The surface this binder covers on its target, a LURP-one-related family protein from Bacillales, combines hydrophobic loop residues with a short piece of strand and part of a helix. The design is a 67-residue minibinder that meets it with two helices.

Target sequence: MSNSPIYFTDNFFSVGLTTIYNENEEQIGSLDLKSILTSSVDILDKGGKLVIKGYFPFFSRRWRITDANDKEIGTLKQRFSFLSKKYEYETQGRAVYQVESEIFSKEYKIINEHGTLVADFKRISGFFASPAFRLTNQSDKLKNEELIAVVMGVSMITKRNNASSNSANSH

Starting binder: PSAIERAILRRKYERQLQILLKTQLKLTDFFEELGDDSDEIEEIKRRLQAIFQAIEARLEEKIKENQ

All structures and binding outcomes here are computed, and none is measured. Each step modifies the running best, which at first is the starting binder.

The first replacement is L20->N in helix 1, where the leucine rests against target L37. The sequence containing it is predicted to bind more loosely. No reliable pose emerges, but a polar amide is probably a poor partner for a hydrophobic side chain. L20 stays.

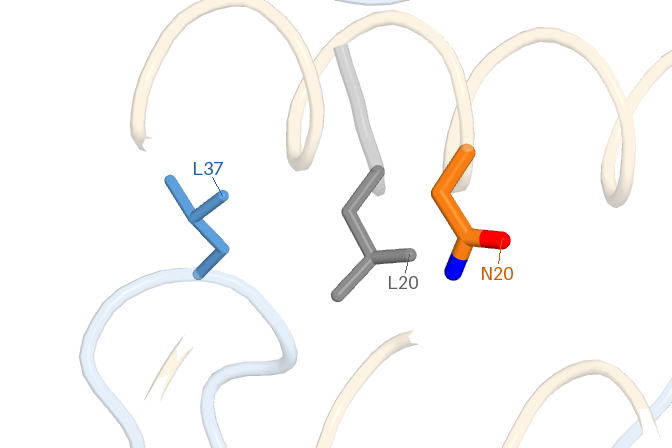
L20->N beside target L37, with the old side chain gray, the new one orange and target residues blue. The close-ups each come from a single predicted structure, whose polar contacts are dashed; the discussion ignores those that don't recur across predictions.

Q24->N shortens a helix 1 glutamine that lies against target F58 and F59. The variant is expected to roughly equal the running best in binding. Its placement is uncertain, so it is unclear whether those contacts survive, and Q24 is retained.

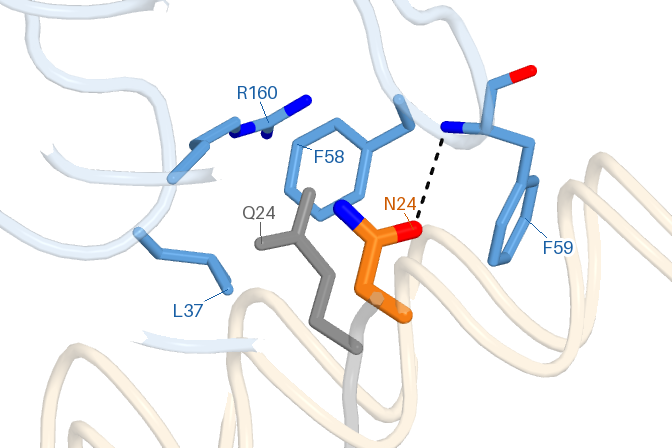
Q24->N with target L37, F58, F59 and R160.

E60->Q removes the charge from a helix 2 residue that grazes target V15 and I36. Relative to the running best, this strengthens the modelled association, and it is carried forward. Q60 settles against V15, plausibly because a neutral amide is easier to bury beside a hydrophobic group than a carboxylate is.

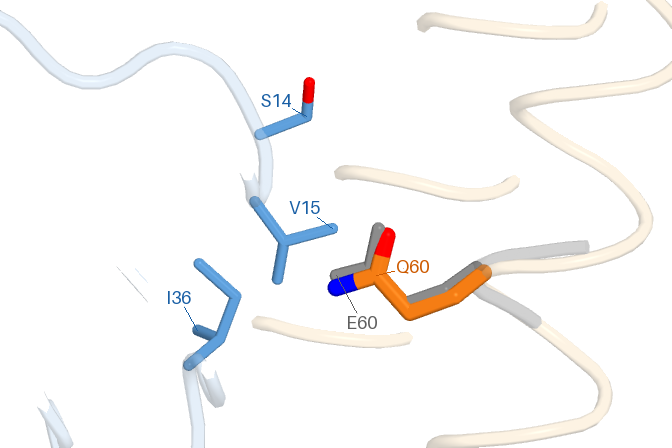
E60->Q with target S14, V15 and I36.

L21->Y puts a large aromatic ring in place of a helix 1 leucine touching target L37. In the prediction, this variant binds less strongly than the running best and is set aside. There is no dependable pose to explain the loss.

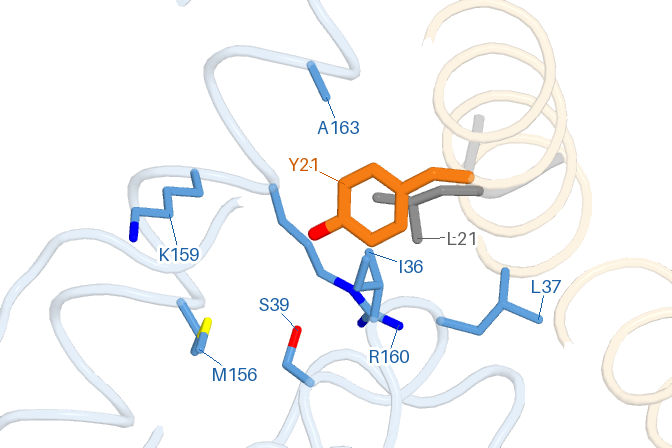
L21->Y among target I36, L37, M156, K159, R160 and A163.

The next step pairs L17->Q with E56->D. Binder L17, in helix 1, brushes target I36, while E56, in helix 2, hydrogen-bonds to target S35 and the backbone of I36 and L37. Modelled with the target, the variant seems a weaker binder and is dropped. Its pose is unresolved. Aspartate may be too short for those hydrogen bonds, though either replacement could be responsible.

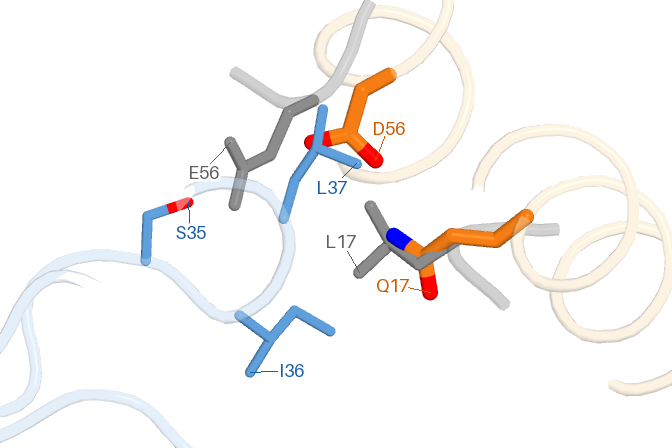
L17->Q and E56->D with target S35, I36 and L37.

L17->E and Q60->E come together, placing acids at binder positions next to target I36 and V15, respectively. Predicted affinity goes down, and neither is kept. The model offers no trustworthy pose, but undoing the earlier gain at position 60 probably contributes. The effect of E17 cannot be separated out.

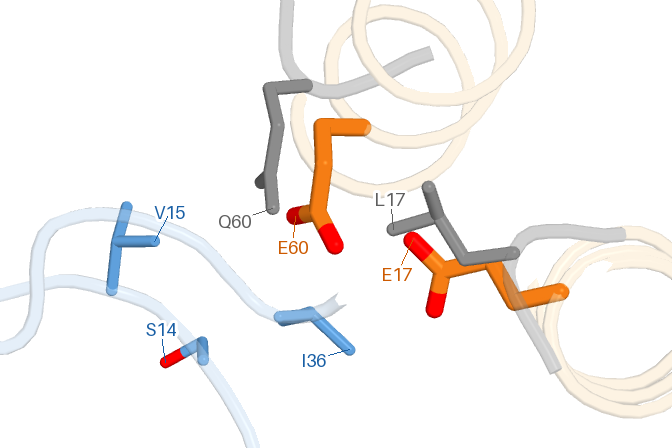
L17->E and Q60->E with target S14, V15 and I36.

Q49->I changes a helix 2 glutamine that leans on target F58. The isoleucine sequence is computed to bind more loosely, so Q49 remains. Without a firm pose the reason is a guess, but a side chain that branches at the beta carbon may fit badly here.

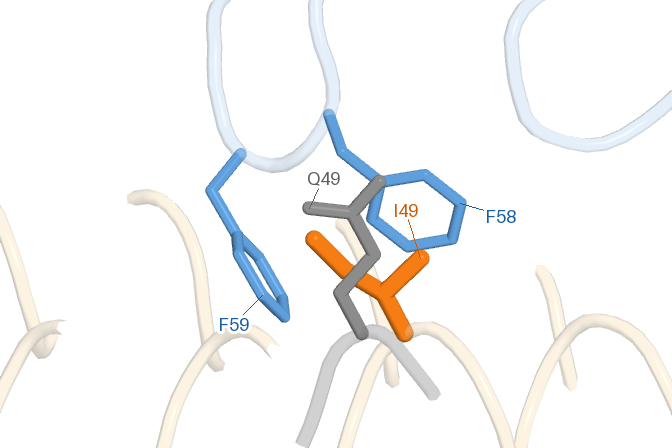
Q49->I near target F58 and F59.

E14->K reverses a charge in helix 1, at a residue that only just reaches target F13. The variant is expected to bind about as well as the running best and is not adopted. Lysine skims target F13 and S14, suggesting that the position is too peripheral for its charge to matter much.

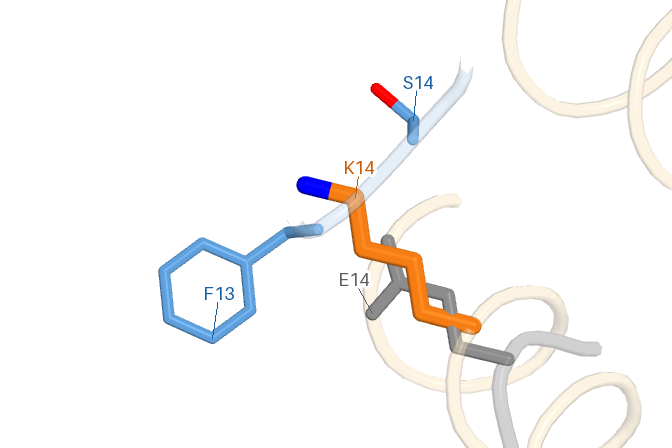
E14->K near target F13 and S14.

E32->I swaps an acid for a hydrophobic residue at a helix 1 position with no lasting target contact. The predicted association strengthens, making this the running best. I32 has no steady contact in this model either, although binder Q53 now meets target F58. The benefit may be indirect, and the contacts do not settle its cause.

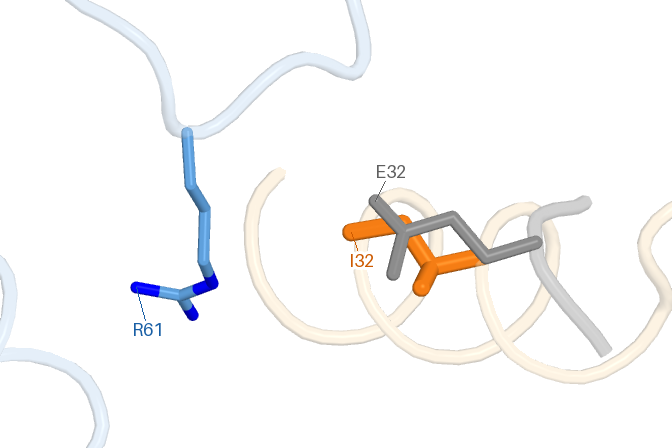
E32->I with target R61.

Q49->V returns to the glutamine lying against target F58. This variant is predicted to bind less strongly than the running best and is discarded. Valine touches both target F58 and F59, and binder L17 closes onto target I36, so extra contacts do not guarantee a gain. Like isoleucine, valine is beta-branched, which may strain the local helix packing.

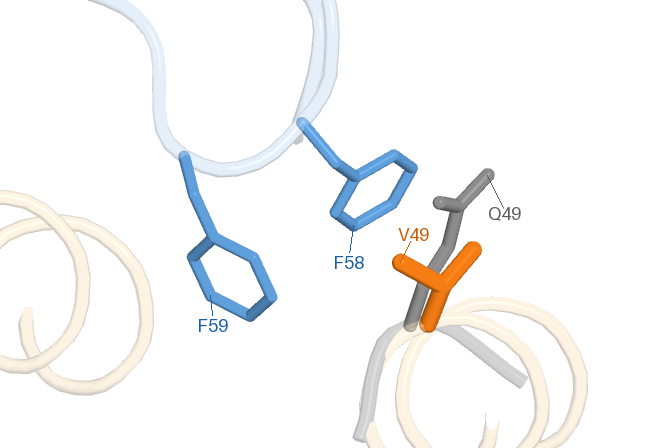
Q49->V beside target F58 and F59.

Q49->A trims the same neighbour of target F58 to a methyl group. In the modelled complex it appears to be a stronger binder, and it is kept. Alanine still reaches F58. A reading that fits all four residues seen here is that the site prefers helix-friendly side chains without beta branching, with alanine making the contact at less cost than flexible, polar glutamine.

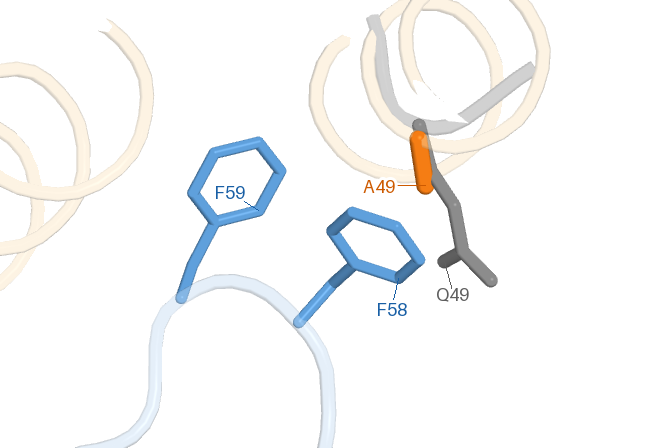
Q49->A beside target F58 and F59.

Q18->M and L21->Y are combined in helix 1, where Q18 makes glancing contact with target I36 and L21 sits on target L37. Predicted affinity rises, and both are carried forward. M18 lies against target F13. Y21 spans target I36, L37, R160 and A163 and hydrogen-bonds to the R160 backbone, while binder L17 gains contact with I36.

Tyrosine's ring and hydroxyl seem suited to bridging these parts of the target, yet it lost when tried alone. M18 or the replacements adopted since may help seat it, or M18 may supply the gain, so the credit belongs to the pair.

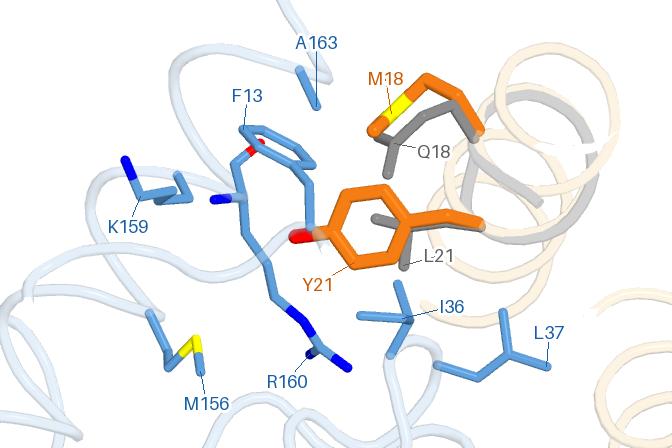
Q18->M and L21->Y with target F13, I36, L37, M156, K159, R160 and A163.

L27->A shrinks a helix 1 leucine that presses on target F59. The resulting sequence is predicted to bind less tightly, so leucine stays. Alanine still touches F59 but presumably covers less of the ring, and binder Q24 loses a contact with target L37.

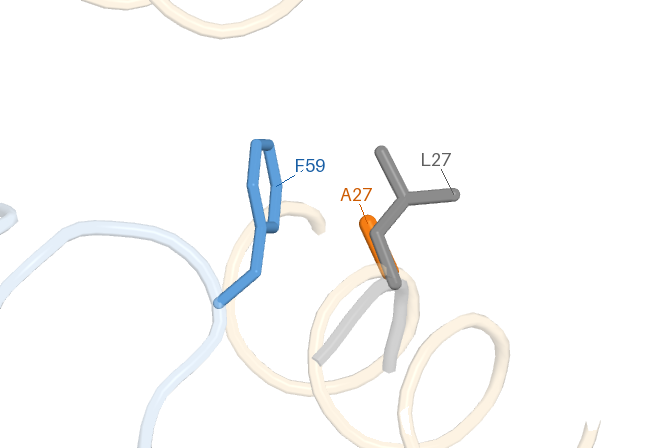
L27->A next to target F59.

E56->Y replaces the helix 2 glutamate that now nestles against target S35, I36 and L37, hydrogen-bonding to S35 and the I36 backbone. The variant is expected to fall far short of the running best in binding, and E56 is retained. Tyrosine instead meets target L37, T38 and F58, without those hydrogen bonds, and the binder shifts. Binder L17 and Y21 leave I36 and L20 leaves L37, while L17 picks up L37 and Q24 picks up target F59. The glutamate likely holds the helices in register on the target.

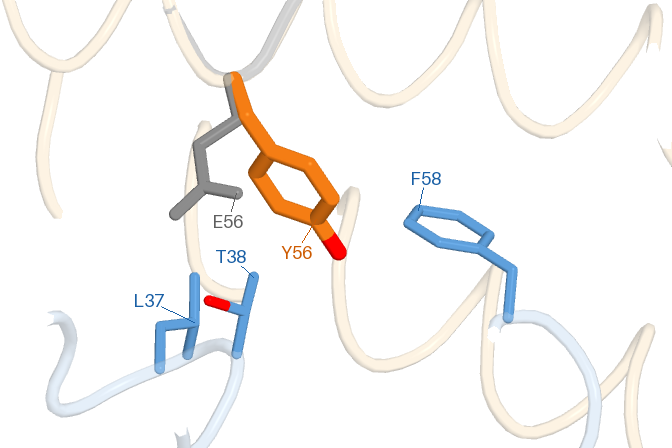
E56->Y with target L37, T38 and F58, the old binder overlaid on the new pose.

T28->F enlarges a helix 1 threonine tucked against target F59 and S60. Relative to the running best, it greatly weakens the computed association and is rejected. Phenylalanine keeps both contacts and adds target R61, but binder Q24 comes away from target F58. The ring probably crowds this loop.

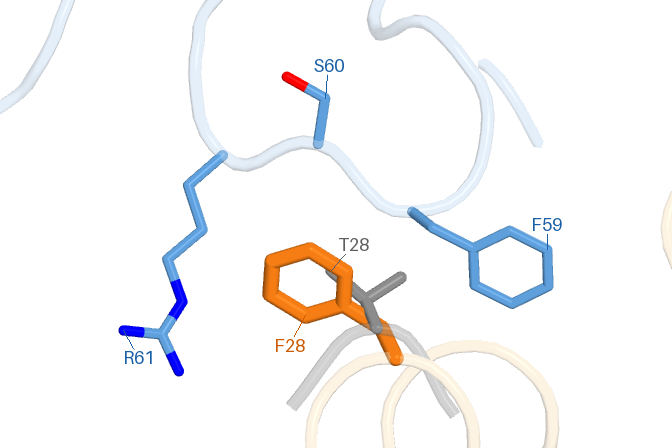
T28->F with target F59, S60 and R61.

K26->A removes a helix 1 lysine that has no consistent contact with the target. The variant is predicted to bind about as strongly as the running best, so K26 stays. Alanine makes no steady contact either, as expected for a position outside the interface.

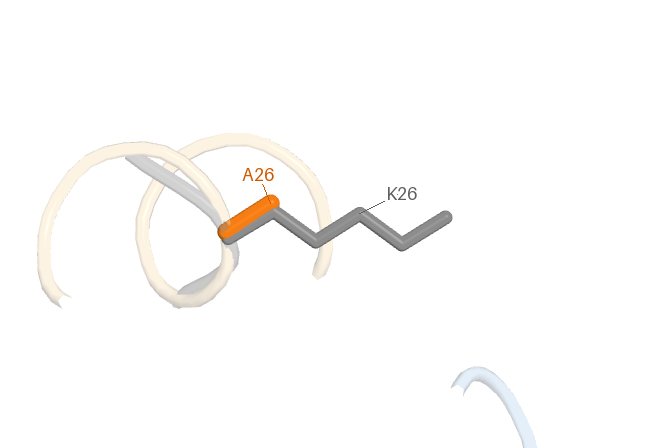
K26->A, with no target residue close enough to draw.

The best design overall carries Q18->M, L21->Y, E32->I, Q49->A and E60->Q. It is predicted to bind far better than the start, with a confidently modelled interface in which I32 does reach target R61.

Final binder: PSAIERAILRRKYERQLMILYKTQLKLTDFFIELGDDSDEIEEIKRRLAAIFQAIEARLQEKIKENQ

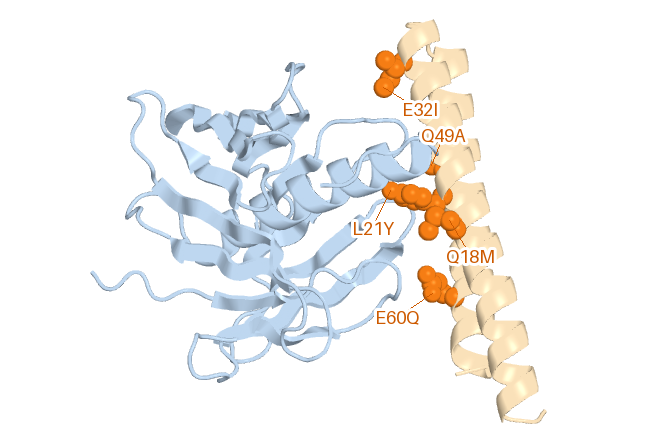
The final complex, with the target pale blue, the binder pale orange and side chains that differ from the start as orange spheres.

For this target, the predictions favor hydrophobic cover over two patches. Binder L17, L20 and Y21 gather around target I36 and L37, binder L27, F31 and L48 surround target F59, and binder F52 links L37 to F58. Methionine at binder position 18 and tyrosine at 21 are favored as a pair, reaching target F13 and the helix bearing R160. The polar contacts to preserve are those of binder E56 with target S35 and the adjacent backbone, and probably the untested salt bridge from binder D29 to target R61.

Elsewhere on the binder, the models prefer alanine at 49, a modest side chain such as threonine at 28, and uncharged isoleucine and glutamine over glutamate at 32 and 60, respectively. They disfavor making L20 polar, shrinking L27, beta branching at 49 and, most strongly, bulky aromatics at 28 or 56.